# Side-chain changes in a minibinder against an N-acetyltransferase domain-containing protein

The starting design was a 69-residue minibinder that laid its second and fourth helices against a mostly helical patch of its target, an N-acetyltransferase domain-containing protein. All structures and binding effects described here came from computation rather than measurement.

Target sequence: MGWVLEGPVLEGALVRLEPLAHRHAADLAVAAEEDRGTYEFTWVPRADEVGRYVDEQLERAASGRLAPYAQISLATGRAVGATSYWEPRCWRSDDRLDAVEIGFTWLAASAQGTGINAEAKLLLFRNAFETWAVSRVDLKTDARNTRSRAAIQSVGAHYEGTLRNWSRSWAPGEEGRLRDSAIFSITAAEWPERRAHLEQRVARLAGRSQVGATGEG

Starting binder sequence: DEEIKARIRRMSLDELKAYLLRAILDAPASEREGTEEARRNRLLSPGGFAFLVKLTMRRHKEARAAAGQ

This is the structural model for those sequences.
Amino acid sequence: MGWVLEGPVLEGALVRLEPLAHRHAADLAVAAEEDRGTYEFTWVPRADEVGRYVDEQLERAASGRLAPYAQISLATGRAVGATSYWEPRCWRSDDRLDAVEIGFTWLAASAQGTGINAEAKLLLFRNAFETWAVSRVDLKTDARNTRSRAAIQSVGAHYEGTLRNWSRSWAPGEEGRLRDSAIFSITAAEWPERRAHLEQRVARLAGRSQVGATGEG
Amino acid sequence: DEEIKARIRRMSLDELKAYLLRAILDAPASEREGTEEARRNRLLSPGGFAFLVKLTMRRHKEARAAAGQ
């Protein structure tokens, strides 16, 4: 029997990752329409597409090959984006998860740069390496998406290369075309050190959002 | 549409979220390609839906500003 991805609820100080469900759709519709300026290379539904988007991701989840999440801002209590595990790989045996990808990630403009992405990645990496005991977590993005590449590097992932004609393009006007994808990863051997640095990054970002209220010196 | 928009303007943020969720679940992704029955039974017109999204977004932005976010 192959591995079936089932994502547990994961919670940090800034974000809670809840398994994606229709109850998130209203918040996601609003989040997706705030400012679409950073979504040129990413599948982010328009508000009138969110119902179908959730249906499609839940259909993928039913196969056991995707664990989709809503990203809940703990500051507002609202779903502000999505992320997922997918592409489980069981190279050594059917009951051992060797690798998983994190993808289908987007955030509302107001949630970008707040530490939510960094903490979401910390939660996802920690669960994958420490509970599922994977050997590898990988991430990919359109090679042209400099913002996404920078975000992936900022959470400690190592650039492995660009694969040509690797995955569908989400860019407008490129329907039916493939893209070049930049591939990044963290290995289990790297994770303890990457965890420590990512925890510090999350703490700095969480402290920065509170500094203005306390007037610290 | 104007009567519905007037009702939407009077809703609290919690009411807007609940109404938006109902509209999303009621308005299938293939509305342009959907059946005559689906079109007759939809909760909001496309214009009403767009208005509901924009108003909800404005209220979220106002709530974030008040909370210092």
């Amino acid at each position: 029997m192959g591995w079936v991805l089932e994502g547990p609820v994961l919670e940090g100080a800034l974000v809670r990752l809840e398994p994606l469900a229709h109850r998130h759709a209203a918040d996601l519709a609003v989040a997706a329409e705030e400012d679409r300026g950073t979504y040129e290379f990413t599948w982010v539904p328009r508000a009138d597409e969110v119902g179908r988007y959730v249906d499609e991701q839940l259909e993928r989840a039913a196969s056991g090959r995707l664990a989709p999440y809503a990203q809940i801002s703990l500051a507002t209590g609202r779903a502000v984006g999505a992320t997922s595990y997918w592409e489980p790989r069981c190279w050594r045996s059917d009951d051992r998860l060797d690798a998983v990808e994190i993808g289908f990630t987007w955030l509302a403009a107001s949630a970008q740069g707040t530490g939510i992405n960094a903490e979401a990645k910390l939660l996802l990496f920690r669960n994958a390496f420490e509970t599922w005991a994977v050997s590898r977590v990988d991430l990919k993005t359109d090679a042209r998406n400099t913002r996404s590449r920078a975000a992936i590097q900022s959470v400690g992932a190592h650039y492995e290369g660009t694969l040509r004609n690797w995955s569908r393009s989400w860019a407008p006007g490129e329907e039916g075309r493939l893209r070049d994808s930049a591939i990044f990863s963290i290995t289990a051997a790297e994770w303890p050190e990457r965890r420590a640095h990512l925890e510090q990054r999350v703490a700095r970002l969480a402290g920065r959002s509170q500094v203005g209220a306390t007037g610290e010196g | 549409d104007e009567e519905i928009k007037a009702r939407i303007r009077r809703m609290s943020l919690d009411e807007l979220k609940a109404y938006l969720l109902r509209a999303i679940l009621d308005a299938p992704a293939s509305e342009r390609e959907g059946t005559e029955e689906a079109r007759r039974n939809r909760l909001l017109s496309p214009g009403g839906f767009a208005f509901l999204v924009k108003l909800t977004m404005r209220r979220h932005k106002e709530a974030r500003a008040a909370a210092g976010q």

On binder helix 2, K17 formed a salt bridge with target D27, while L20, I24 and L25 rested on target A26, A25 and H22, respectively. On helix 4, F49 and V53 covered the area around target A47, and T56, M57 and H60 gathered around target V30. Binder H60 also hydrogen-bonded to target R78, and binder R64 paired with target E34.

## Step 1: Positions 53, 56 and 69

The binder received three changes: V to H at position 53, T to L at position 56 and Q to A at position 69. The variant ranked far lower, so the start remained the working design.

On helix 4, V53 had touched target E33 and A47, and T56 had touched target V30. The binder's terminal Q69 only grazed a target loop. The variant could not be placed reliably. Larger side chains at 53 and 56 may have crowded the interface, but neither was tested alone.

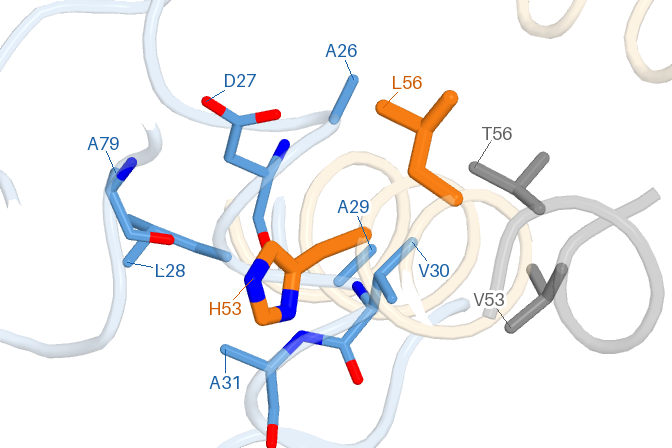
V to H at position 53 and T to L at position 56 are overlaid on the earlier pose, with old side chains gray, new ones orange and target residues, including A26, D27, A29 and V30, blue. Here and below, any dashes link polar atoms that lie close in one sampled model; the text follows the consensus of the predictions, so the two can differ.

## Step 2: Positions 20 and 49

Combining L to I at position 20 with F to V at position 49 was predicted to weaken binding greatly, and both changes were dropped.

Binder L20 had sat on target A26, and binder F49 on target A47 and D48. No dependable pose emerged afterward. Both replacements branch close to the backbone, and valine has much less reach than phenylalanine, so poorer packing was a plausible cause.

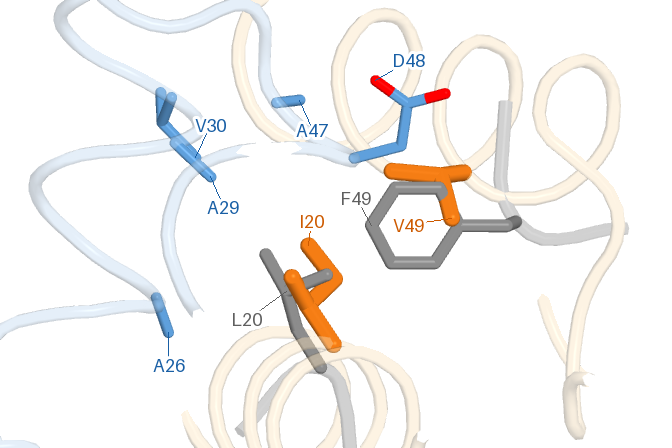
F to V at position 49 and L to I at position 20 appear with target A26, A29, V30, A47 and D48.

## Step 3: Position 20

With L to M at position 20, the modelled interface improved, and this became the working design.

Leucine on helix 2 had touched only target A26, whereas methionine reached V30 as well. Binder V53 also gained contact with target V30. The longer, flexible side chain probably filled this small nonpolar patch more fully.

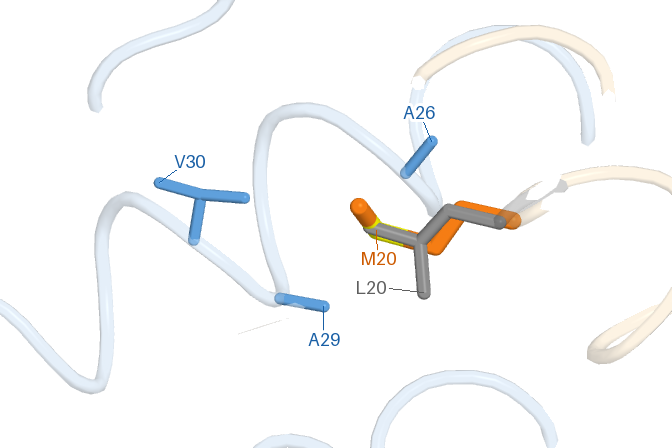
L to M at position 20 is shown beside target A26, A29 and V30.

## Step 4: Position 64

Changing R to I at position 64 was predicted to destabilize the complex severely, so arginine stayed.

From helix 4, it had formed a salt bridge with target E34. Isoleucine is short and uncharged and cannot make that pairing. This was the likely cost, although the variant's position on the target was too uncertain to inspect.

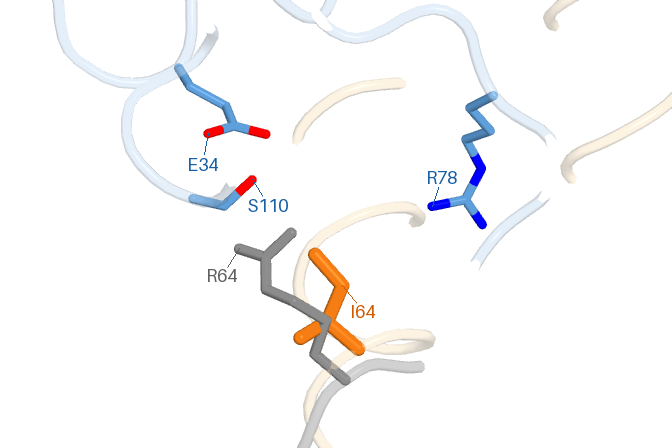
R to I at position 64 is superimposed on the earlier pose near target E34, R78 and S110.

## Step 5: Positions 20 and 57

Next came M to L at position 20 and M to V at position 57. The ranking hardly moved, and the working design kept both methionines.

Binder L20 no longer reached target V30, while binder V57 held target V30 and E33 but not E34. Binder K17 lost its salt bridge to target D27 and lay near the like-charged target R78. In return, binder L21 met target A26, and binder K61 hydrogen-bonded to the backbone of target E34. These gains and losses may have cancelled.

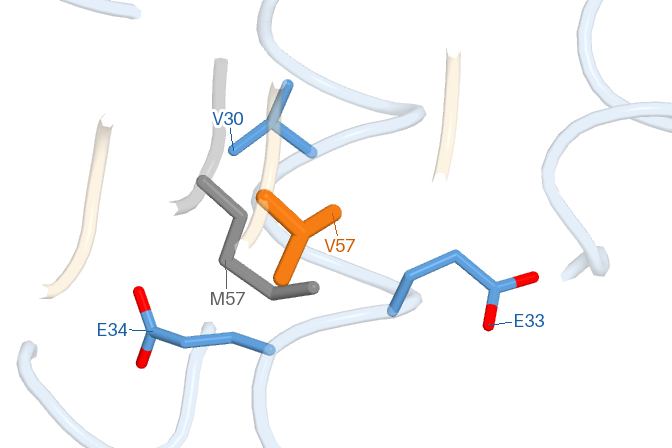
M to V at position 57 is drawn with target V30, E33 and E34.

## Step 6: Position 17

After K to F at position 17, the modelled interface deteriorated sharply, and the change was set aside.

Lysine on helix 2 had both leaned on target D27 and paired with its charge. Phenylalanine cannot form that salt bridge, and with these neighbors, binder M20 and L21, its ring apparently did not compensate. There was no trustworthy pose to confirm this.

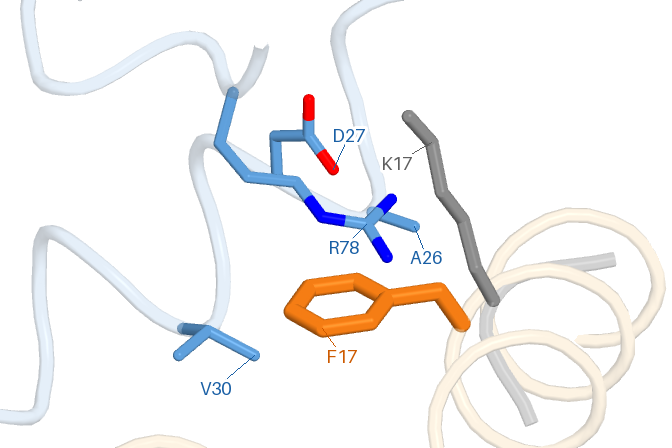
K to F at position 17 appears among target A26, D27, V30 and R78.

## Step 7: Positions 20, 25 and 64

This variant carried M to S at position 20, L to V at position 25 and R to E at position 64. It ranked much lower and was discarded.

Binder M20 had covered target A26 and V30, and binder L25 had met target H22. Smaller side chains probably lost some of that packing, while glutamate at 64 could repel the former salt-bridge partner, target E34. The variant found no convincing placement, and the individual effects could not be separated.

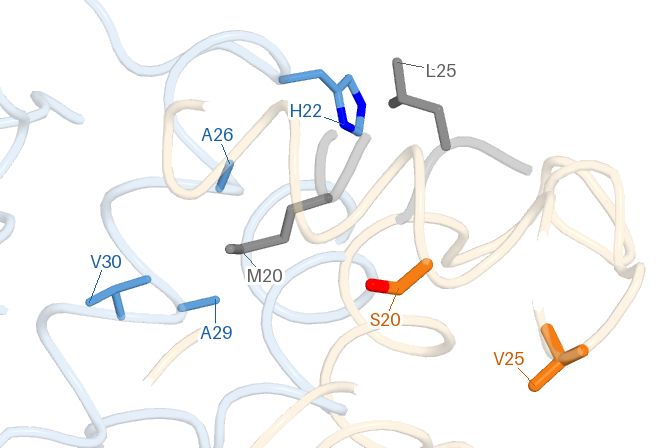
M to S at position 20 and L to V at position 25 are laid onto the earlier pose beside target H22, A26, A29 and V30.

## Step 8: Positions 31 and 57

Together, E to Y at position 31 and M to W at position 57 were predicted to weaken binding substantially. Neither was kept.

Binder E31 had made no steady target contact, but M57 on helix 4 had fitted against target V30, E33 and E34. A bulky, rigid tryptophan may have overfilled that site. Without a reliable pose or separate tests, the tyrosine could not be excluded as a cause.

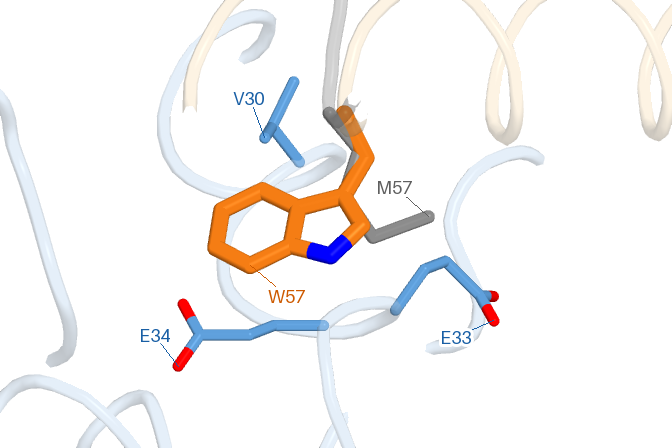
M to W at position 57 is shown against target V30, E33 and E34.

## Step 9: Positions 17, 20 and 21

Helix 2 took K to F at position 17, M to L at position 20 and L to N at position 21. The combination was predicted to stabilize the complex and became the working design.

Binder F17 gave up the lysine's salt bridge but spread across target A26, D27, V30 and R78. Binder L20 retained target A26. Where L21 had only brushed the surface, binder N21 hydrogen-bonded to the target backbone at H22 and A26. Target R78 gained a salt bridge with binder D14 and lost its contacts with binder H60.

The same phenylalanine had fared badly in step 6, so its neighbors mattered. The asparagine's amide may have anchored the helix where the ring could fit, though leucine at 20 could also have contributed.

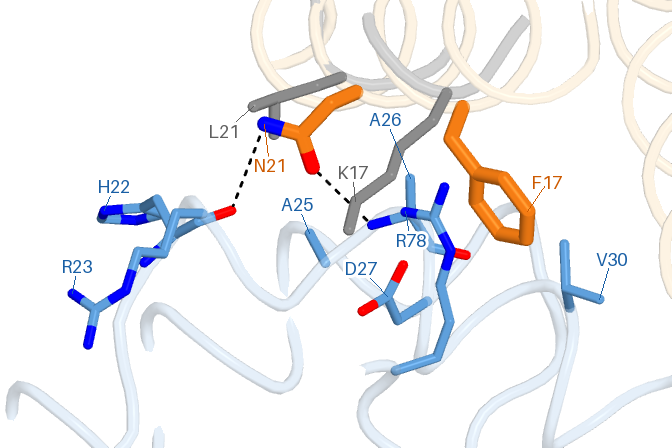
L to N at position 21 and K to F at position 17 appear with target H22, A25, A26, D27, V30 and R78.

## Step 10: Position 17

The modelled interface deteriorated badly with F to D at position 17, and phenylalanine was retained.

The ring had covered target A26, D27, V30 and R78, whereas the aspartate variant had no credible pose. Aspartate offers little packing surface and would put a negative charge near target D27, both likely penalties.

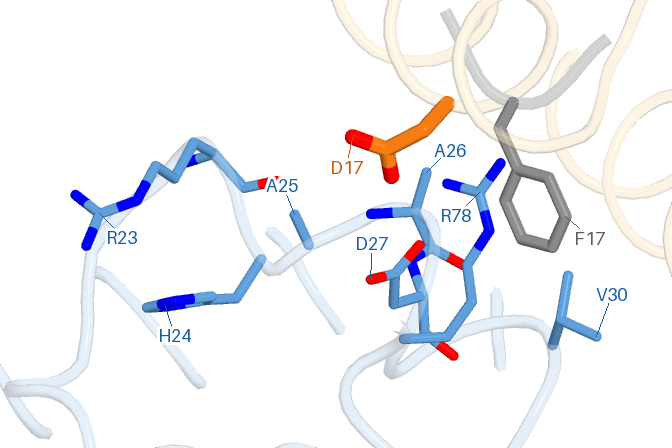
F to D at position 17 is overlaid on the earlier pose among target residues including A26, D27, V30 and R78.

## Step 11: Position 18

Changing A to D at position 18 left predicted binding essentially unchanged, and the working design stayed as it was.

Neither side chain made steady contact with the target. Aspartate was probably tolerated here, unlike at neighboring position 17, because this part of helix 2 lay outside the interface.

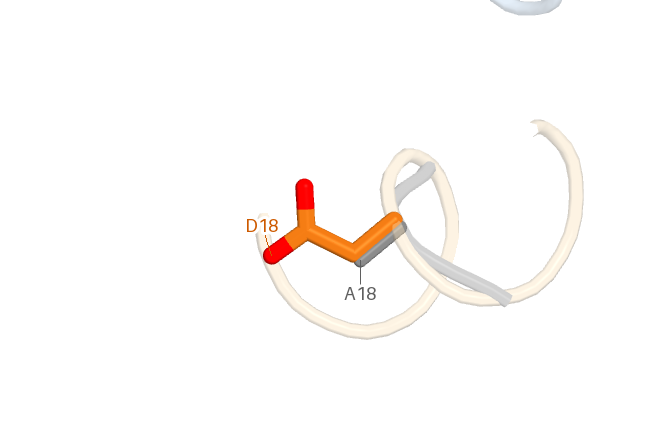
A to D at position 18 is shown with no target residue near enough to draw.

## Step 12: Positions 28 and 57

A variant with P to A at position 28 and M to V at position 57 ranked higher, and both changes were carried forward.

Proline had made no steady contact, but binder A28 settled against target G51, and nearby binder R32 formed a salt bridge with target D55. On helix 4, V57 kept target V30 but lost E33, while binder H60 regained target V30. Binder R64 and Q69 lost their packing against the target loop at T76 and A75.

Proline disrupts helical hydrogen bonding, so alanine may have let helix 2 sit more closely. That reading fitted the new contacts, but no variant isolated it.

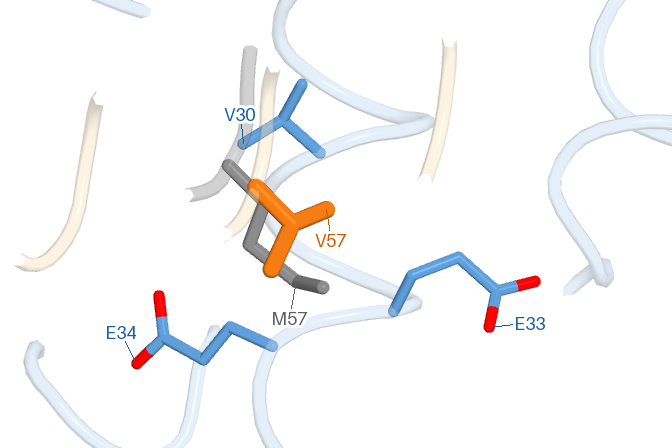
M to V at position 57 appears next to target V30, E33 and E34.

## Step 13: Positions 17, 57 and 64

The changes were F to H at position 17, V to A at position 57 and R to K at position 64. They were predicted to destabilize the complex strongly and were not adopted.

Binder H17 hydrogen-bonded to target D27 and R78 but no longer covered target A26 or V30. Binder A57 scarcely reached target V30, and binder K64, despite its positive charge, lost the salt bridge to target E34. Binder N21 also lost hydrogen bonds to the target backbone at H22 and A25. The histidine's new bonds apparently could not offset these combined losses.

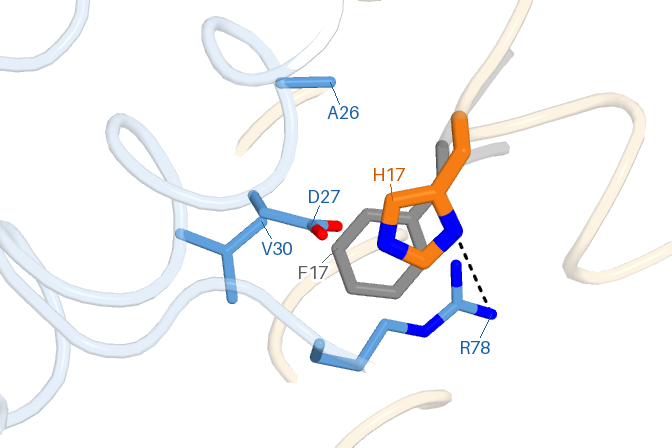
F to H at position 17 is drawn with target A26, D27, V30 and R78.

## Step 14: Position 17

With F to Y at position 17, the design ranked about level, so phenylalanine stayed.

Tyrosine covered the same target residues, A26, D27, V30 and R78, suggesting that the shared ring mattered more than the hydroxyl. Binder H60 and K61 gained hydrogen bonds to target E34, without a clear benefit.

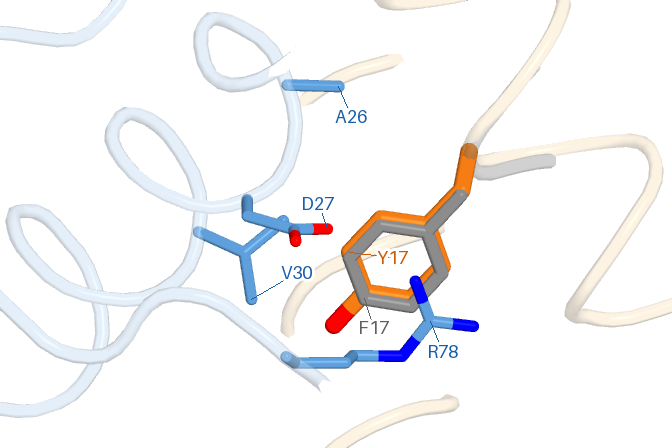
F to Y at position 17 is shown beside target A26, D27, V30 and R78.

## Step 15: Position 69

Changing Q to N at position 69 made little difference to the modelled interface, and glutamine was kept.

At the binder's tail, both amides merely skimmed target A75 and T76, so shortening the side chain probably had little to disturb.

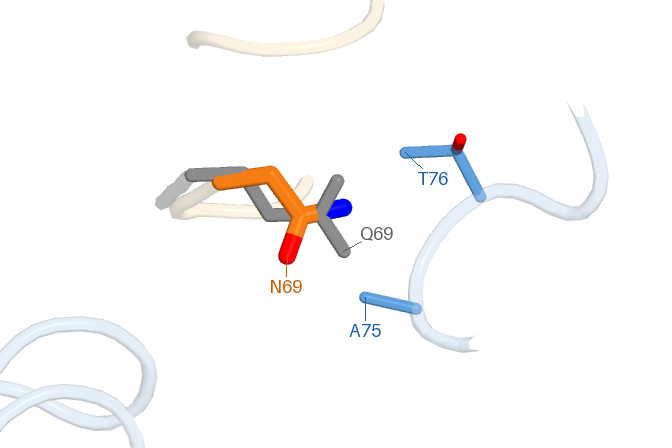
Q to N at position 69 appears near target A75 and T76.

## The resulting design

The best design came from step 12. It ranked far higher than the start and had a confidently predicted interface. It carried K to F at position 17, L to N at position 21, P to A at position 28 and M to V at position 57.

Final binder sequence: DEEIKARIRRMSLDELFAYLNRAILDAAASEREGTEEARRNRLLSPGGFAFLVKLTVRRHKEARAAAGQ

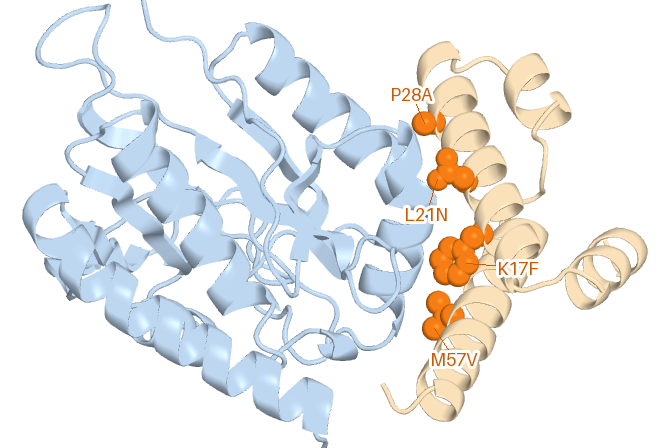
The whole final complex shows the target in pale blue, the binder in pale orange and side chains that differ from the start as orange spheres.

## What this target wants from a binder

On binder helix 2, the predictions favored phenylalanine or tyrosine at 17 over target A26, D27, V30 and R78, when accompanied by binder L20 and an N21 that bonded to the target backbone. Nonpolar I24 and L25 and a small A28 extended the binder's contact face. Binder D14, E31 and R32 added salt bridges to target R78, R52 and D55, respectively.

On helix 4, the favored design placed F49 and V53 around target A47, set T56, a medium-sized nonpolar residue at 57 and H60 against target V30, and used arginine at 64 to reach target E34. Binder positions 18 and 69 tolerated the changes tried.

The predictions disfavored aspartate at 17, phenylalanine there alongside binder M20 and L21, and replacing binder R64. Less certainly, since the changes came in groups, they also disfavored extra bulk at binder positions 53, 56 and 57, shrinking 20 to serine or 57 to alanine, and valine at 25 or 49.